The target was a DUF1905 domain-containing protein from Burkholderiaceae.

Target sequence: MKRIYTYKGFEIAVELEPVWEASGNITLLPPRGFIAVVHIRTAGATRLMIAPIRLTADNQQPFATEAAALMAGFSAGQRVVDDTLVQ

Its site centered on a largely nonpolar helical face bearing Ala67, Ala68, Met71, Ala72 and Phe74. On one side lay a strand running from Arg3 to Tyr7, and on the other lay Leu55, Asp58 and Phe63. The binder was a helical miniprotein of 90 residues that met this site mainly through helices 1, 3 and 4.

Starting binder sequence: NNENEISDEEFSRVFQKLFRVMRRYFERNRASNWEEIDAEELLDALSELFEDDFDELDEEAREFFKEFLEEFRDDPEDFVRVMWRFLMAR

Predicted structure:
Amino acid sequence: MKRIYTYKGFEIAVELEPVWEASGNITLLPPRGFIAVVHIRTAGATRLMIAPIRLTADNQQPFATEAAALMAGFSAGQRVVDDTLVQ
Amino acid sequence: NNENEISDEEFSRVFQKLFRVMRRYFERNRASNWEEIDAEELLDALSELFEDDFDELDEEAREFFKEFLEEFRDDPEDFVRVMWRFLMAR
């Protein structure tokens, strides 16, 4: 899943990376969780402003739900943009 | 999990409002850590916010975000812990 929004002239994209069990057949098992991958760019540009940010829950565990991963990703993206605009 | 029925612009407005309210809630409660936050009370307050403050959102968008927040009810303390980390920590 991937959601994009514009914030203060930047595009913040959060892409969810599913984390699978080590069974090898991921089509038969639900994912264990999700890593949030945050991409930030100036609105309308193709080049990323920074390297993508990979976010996990506590103890480097994947987020338990898509909702949690999205909320964390957009929160972090907003903070990066706000920090960039402050300097 | 619902389909993406709302526009990216509406999604952005909702999340920006949501994060401001959560940050203010954490600050107003003067918690030293996330464990002092009543997680179910916070989720209730956030759900009520979407009832009134988004009159410009259609019914599908309101329902989407109410259902979105309900996903956290299975482990509300985890929700608060995660949000504290990303909203309050610097």

All structures and outcomes below came from computational prediction, and real binding may differ. Each variant carried one or two replacements in the binder and was compared with the working design, the best found up to that point.

## Asp8 to Asn

With Asp8 changed to Asn, the predicted interface became neither stronger nor weaker. In helix 1, Asp8 had formed a salt bridge with target Arg3, whereas the neutral amide rested against target Ile4. The charge pair therefore seemed dispensable. The working design kept Asp8.

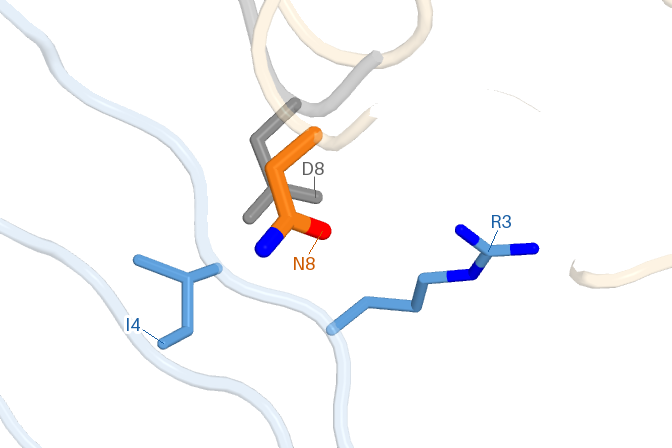
Asp8 to Asn near target Arg3 and Ile4, with the old side chain in gray, the new one in orange and target residues in blue. Here and below, any dashes link polar atoms that lie close in one sampled model; the text counts only contacts that most of the models share.

## Arg85 to Tyr

Once Arg85 was replaced by Tyr, predicted binding weakened. From helix 4, the arginine had paired with target Asp58 and hydrogen-bonded to the backbone of target Thr56 and Ala57. The variant could not be placed reliably, perhaps because a rigid, neutral ring suited this polar patch poorly. Arg85 stayed.

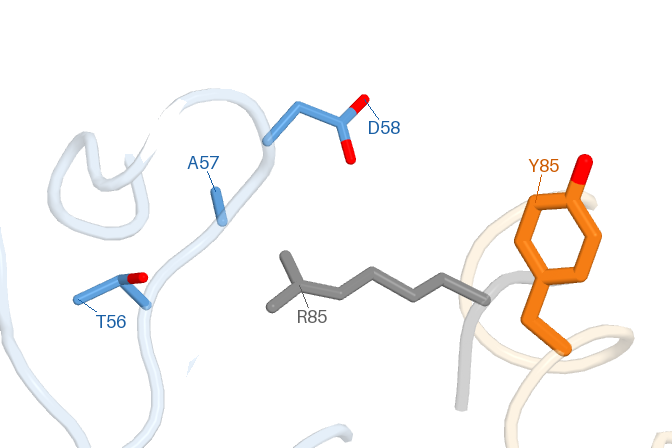
Arg85 to Tyr, with target Thr56, Ala57 and Asp58.

## Phe15 to Gln

For Phe15 to Gln, the prediction was a loss of affinity. This helix 1 ring had lain against target Met71 and Phe74, and without it the binder's position was uncertain. A polar amide was probably a poor cover for those greasy side chains. Phe15 was retained.

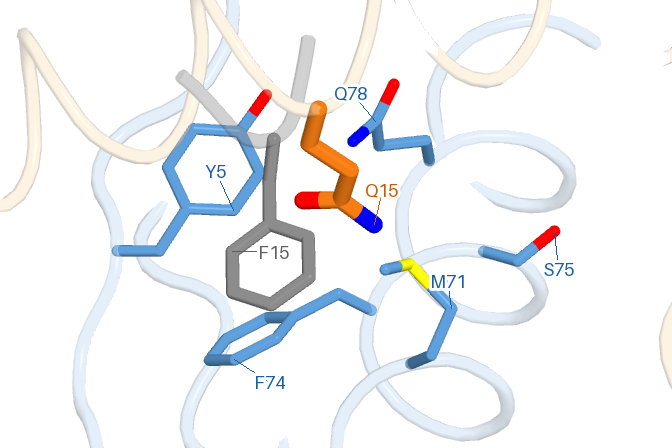
Phe15 to Gln, with nearby target residues including Met71 and Phe74.

## Phe11 to Pro and Phe86 to Leu

The variant combining Phe11 to Pro with Phe86 to Leu was predicted to bind less strongly than the working design. Phe11 in helix 1 had contacted target Arg3 and Phe74, and Phe86 in helix 4 had covered target Leu55, Phe63 and Ala72. No dependable complex emerged. Proline disrupts helices and leucine covers less surface, so either could have contributed. Neither was kept.

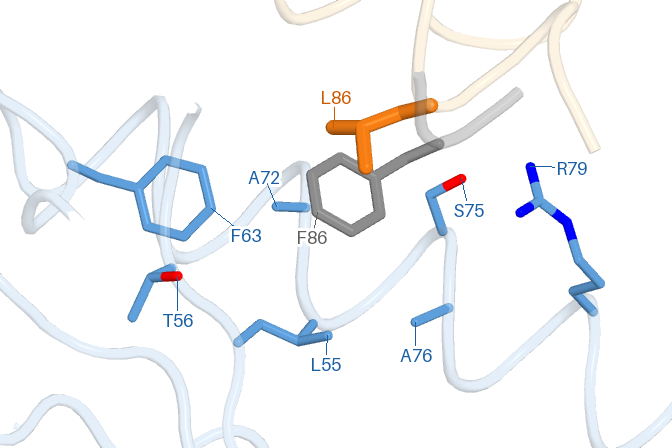
Phe86 to Leu, with target residues including Leu55, Phe63 and Ala72.

## Phe15 to Glu and Leu18 to Trp

Phe15 to Glu with Leu18 to Trp fared worse in the prediction and was discarded. Leu18, also in helix 1, had made no consistent target contact, and the variant's binding mode was unresolved. A charge beside target Met71 and Phe74 was plausibly unwelcome, as the amide had been, but the bulky tryptophan might also have interfered.

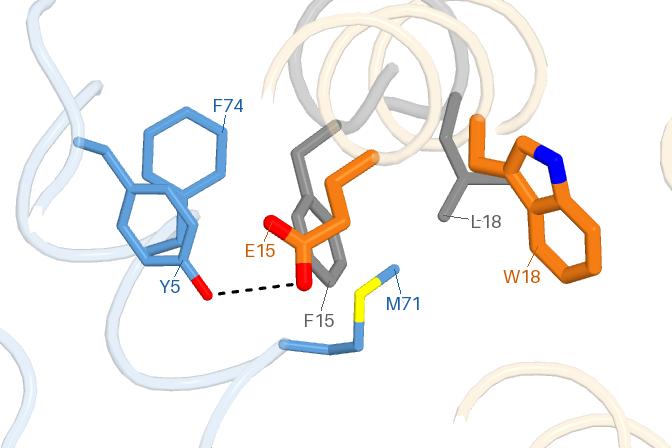
Phe15 to Glu and Leu18 to Trp, with target Tyr5, Met71 and Phe74.

## Phe72 to Val and Phe86 to Leu

Under Phe72 to Val and Phe86 to Leu, the modelled interface became weaker. Phe72 in helix 3 had covered target Ala67, Ala68 and Met71. With both rings removed, the binder found no reliable placement, and the loss could not be assigned to either replacement. Both were dropped.

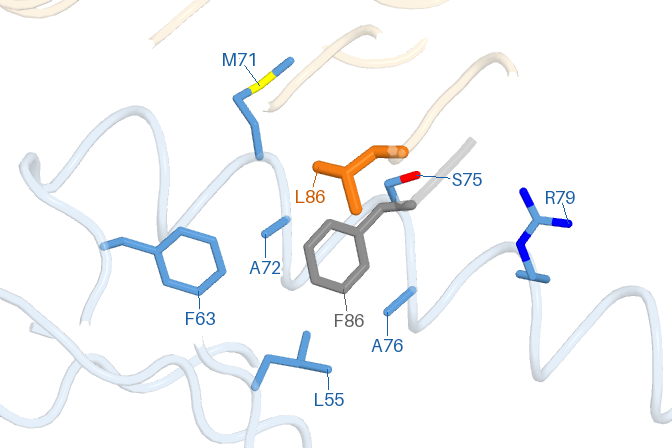
Phe86 to Leu, with target residues including Leu55, Phe63, Met71 and Ala72.

## Arg85 to Lys

After Arg85 became Lys, predicted binding was neither tighter nor weaker. Lysine only grazed target Thr56, Ala57 and Asp58, so arginine's specific bonds appeared unnecessary. Taken with the tyrosine variant, this suggested that a flexible, positive side chain was sufficient. The working design was unchanged.

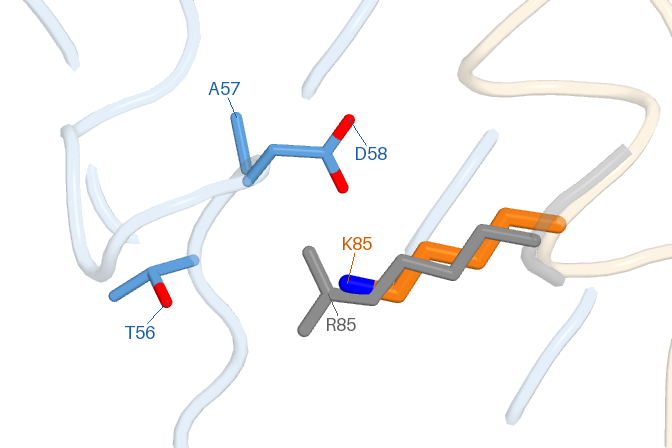
Arg85 to Lys, with target Thr56, Ala57 and Asp58.

## Val82 to Ile

Val82 to Ile gave a large predicted gain of affinity. From helix 4, valine had reached only target Phe63, while isoleucine also met target Ala68, Met71 and Ala72. The extra methylene probably filled spare room in this nonpolar hollow. Helix 1 adjusted too, losing contact with target Met71 while binder Gln16 gained a hydrogen bond to the backbone of target Thr6. This variant became the working design.

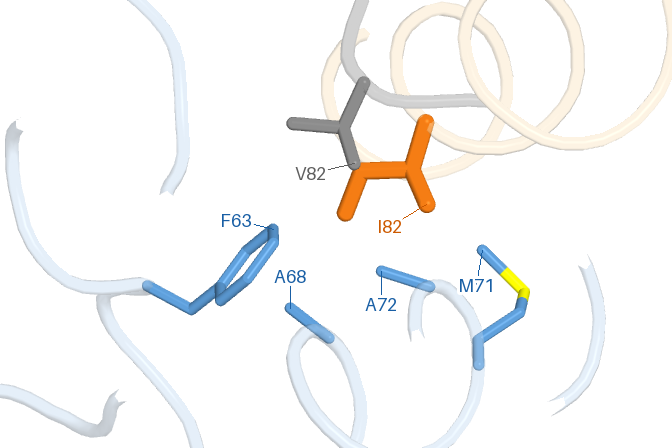
Val82 to Ile, with target Phe63, Ala68, Met71 and Ala72.

## Ile6 to Tyr

The Ile6 to Tyr variant was expected to bind far less strongly and was set aside. Ile6, in the loop before helix 1, had made a backbone hydrogen bond to target Arg3, and the variant had no trustworthy placement. Tyrosine has the same backbone groups, so that contact did not explain the loss.

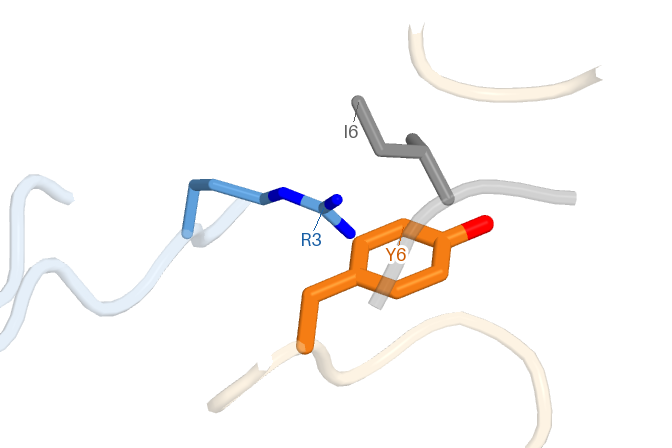
Ile6 to Tyr laid onto the earlier design's pose, with target Arg3.

## Phe19 to Ile

Against the working design, Phe19 to Ile was computed to be far worse. The helix 1 ring had spanned target Tyr5, Phe74, Ser75 and Gln78, whereas isoleucine merely brushed Met71, Ser75 and Gln78. A shorter, branched side chain apparently could not bridge the target's strand and helix. Phe19 stayed.

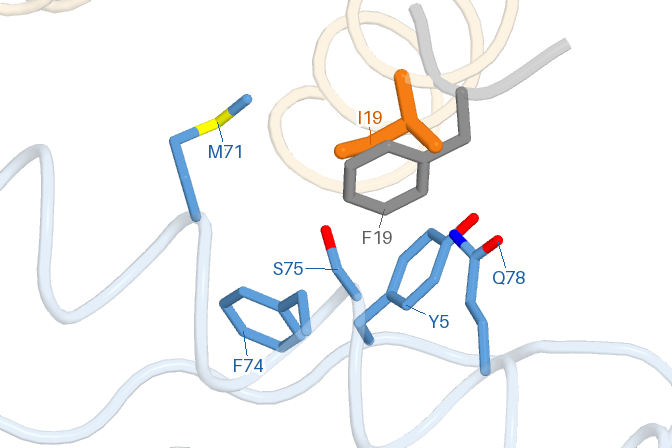
Phe19 to Ile, with target Tyr5, Met71, Phe74, Ser75 and Gln78.

## Glu3 to Gln and Leu87 to Ile

With Glu3 changed to Gln and Leu87 to Ile, the predicted interface weakened. Binder loop position 3 had no lasting target contact in either form. In helix 4, Leu87 had lightly touched target Ser75, Gln78 and Arg79, and isoleucine skimmed only Ser75. Binder Gln16 and Phe19 also lost contacts with the target strand, but the cause was unclear. Neither replacement was kept.

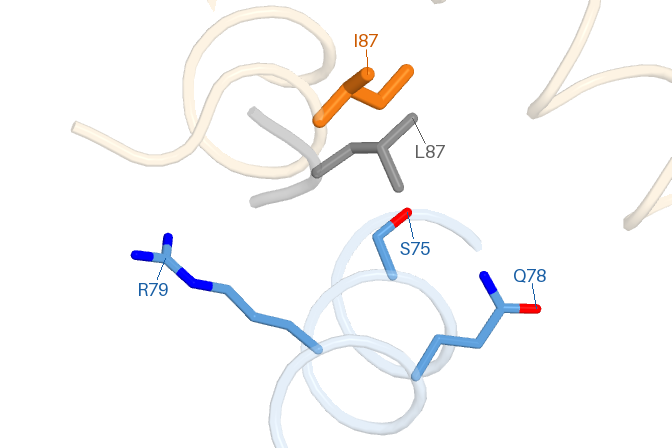
Leu87 to Ile, with target Ser75, Gln78 and Arg79.

## Phe86 to Leu

Once Phe86 to Leu was introduced alone, predicted binding became far weaker. The ring's contacts with target Leu55, Phe63 and Ala72 gave way to an uncertain complex, suggesting that leucine was too small for this surface. The replacement might thus have accounted for both earlier losses in which it featured, although their other replacements were not cleared. Phe86 remained.

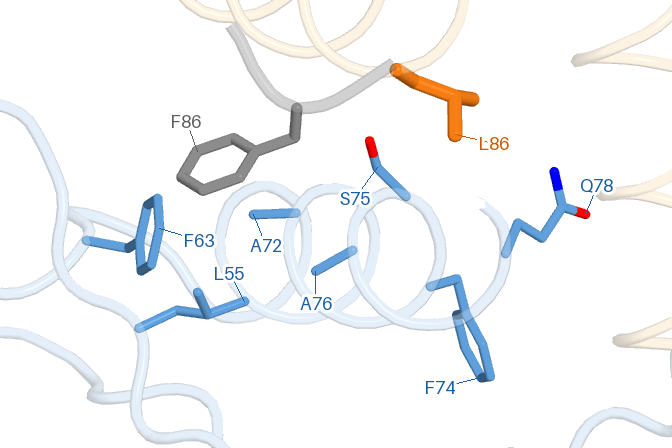
Phe86 to Leu, with target residues including Leu55, Phe63 and Ala72.

## Gln16 to Glu and Phe19 to Ile

For Gln16 to Glu with Phe19 to Ile, the prediction was a large loss of affinity. Gln16 had touched target Tyr5 and Tyr7 and bonded to the Thr6 backbone, while glutamate kept only the Tyr7 contact. Ile19 again fell short of target Tyr5 and Phe74. Because Ile19 alone had been very costly, glutamate's own effect remained unknown. The pair was rejected.

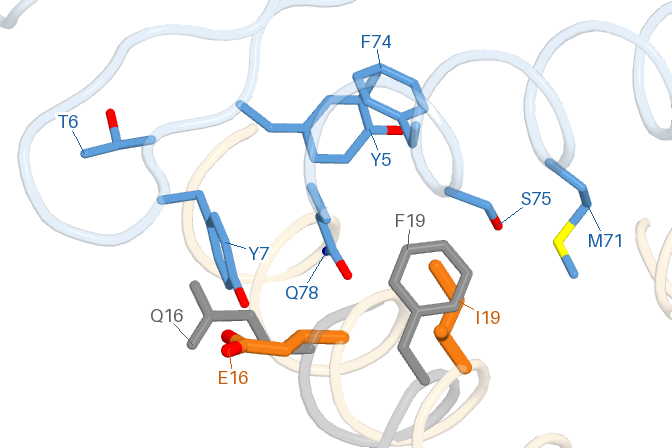
Gln16 to Glu and Phe19 to Ile, with target residues including Tyr5, Thr6, Tyr7 and Phe74.

## Phe68 to Leu

The Phe68 to Leu variant was predicted to bind much less strongly. In helix 3, the ring had covered target Ala67 and Met71, but leucine reached only Ala67. Helix 1 gained contacts with that methionine, yet these apparently could not replace the ring's coverage. Phe68 was retained.

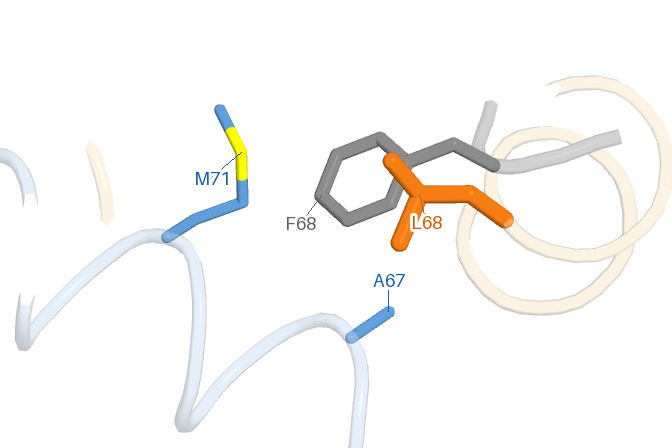
Phe68 to Leu, with target Ala67 and Met71.

## Phe72 to Leu

Phe72 to Leu was computed to be better than the working design and took its place. Leucine kept the ring's contacts with target Ala67 and Met71 but gave up Ala68. Binder Phe15 and Leu18 now reached target Met71, while binder Ile6 and Asp8 lost their bonds to target Arg3. The smaller residue may have let neighboring side chains settle around the methionine, though the contacts alone did not establish this.

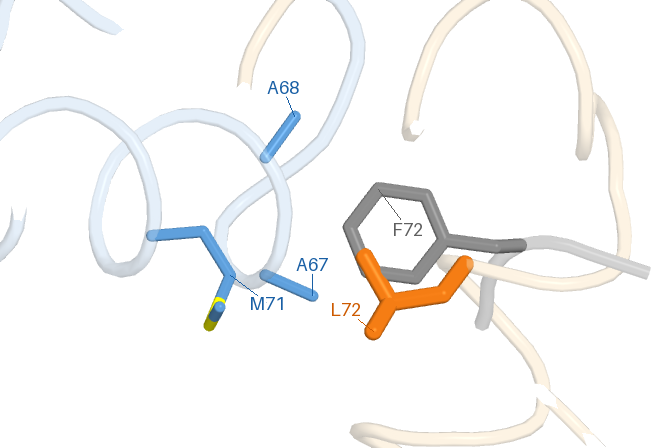
Phe72 to Leu, with target Ala67, Ala68 and Met71.

## Leu87 to Tyr

Under Leu87 to Tyr, the modelled interface was about as strong as before. Both side chains lay against target Ser75, and binder Arg23 lost a hydrogen bond to target Gln78. The larger ring seemed to fit without finding anything more to grip. Leu87 stayed.

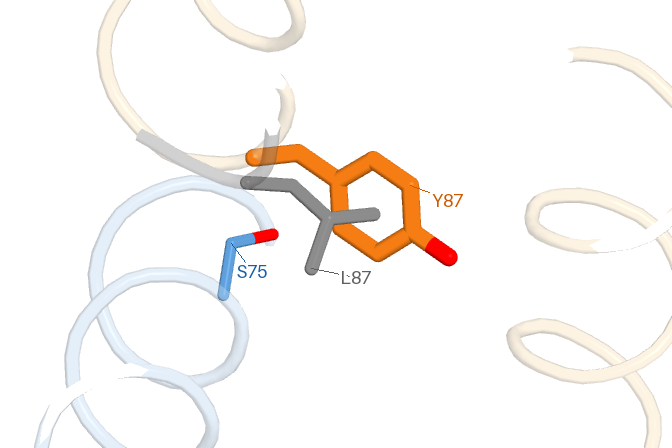
Leu87 to Tyr, with target Ser75.

## Ser12 to Asn and Met83 to Gln

Once Ser12 became Asn and Met83 became Gln, predicted binding tightened. In helix 1, Asn12 preserved serine's hydrogen bond to the backbone of target Thr6 but lost its contact with Tyr5. In helix 4, Gln83 lay against target Met71 as methionine had, and added a hydrogen bond to its backbone. The binder's bonds to target Arg3 returned, and binder Gln16 bonded to target Tyr5. Better polar pairing may have helped, but neither replacement could be credited alone. Both were kept.

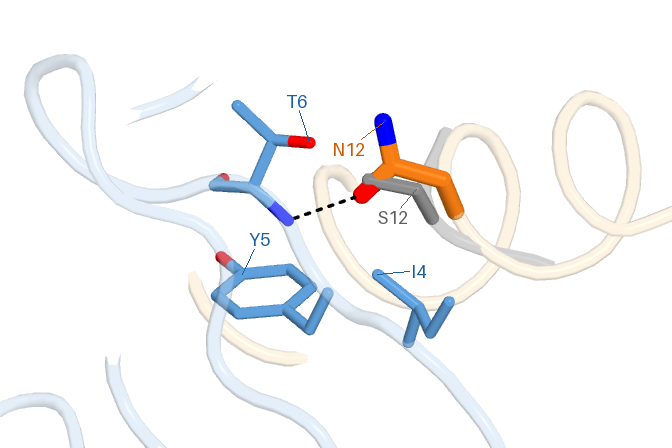
Ser12 to Asn, with target Ile4, Tyr5 and Thr6.

## The final design

The best design carried Ser12 to Asn, Phe72 to Leu, Val82 to Ile and Met83 to Gln. It was predicted to bind far better than the starting design, with a confidently modelled interface.

Final binder sequence: NNENEISDEEFNRVFQKLFRVMRRYFERNRASNWEEIDAEELLDALSELFEDDFDELDEEAREFFKEFLEELRDDPEDFVRIQWRFLMAR

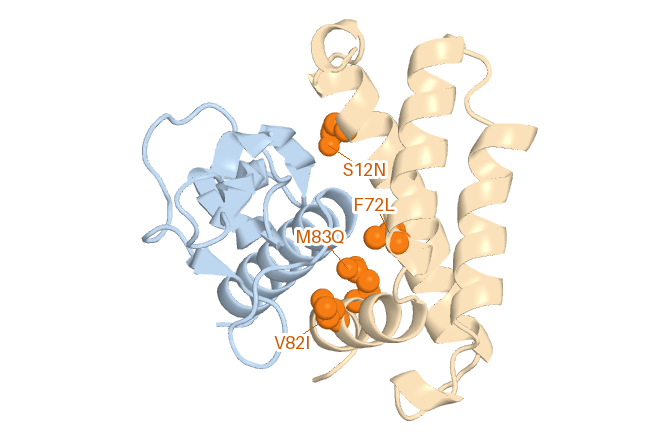
The final complex, with the target in pale blue, the binder in pale orange and side chains that differ from the start as orange spheres.

## What the target wants

The predictions favored nonpolar cover for the target helix around Met71 and Phe74, with size chosen position by position. They favored phenylalanine at binder positions 15, 19, 68 and 86, isoleucine over valine at 82, and leucine over phenylalanine at 72. Around this core, they favored Asn12 and Gln83 as a pair, both amides bonding to the target backbone. There was some latitude at the margins, where binder position 8 accepted Asp or Asn, position 85 Arg or Lys, and position 87 Leu or Tyr. The replacements to avoid were a polar residue at binder position 15, smaller aliphatic residues at 19, 68 or 86, and tyrosine at 6 or 85.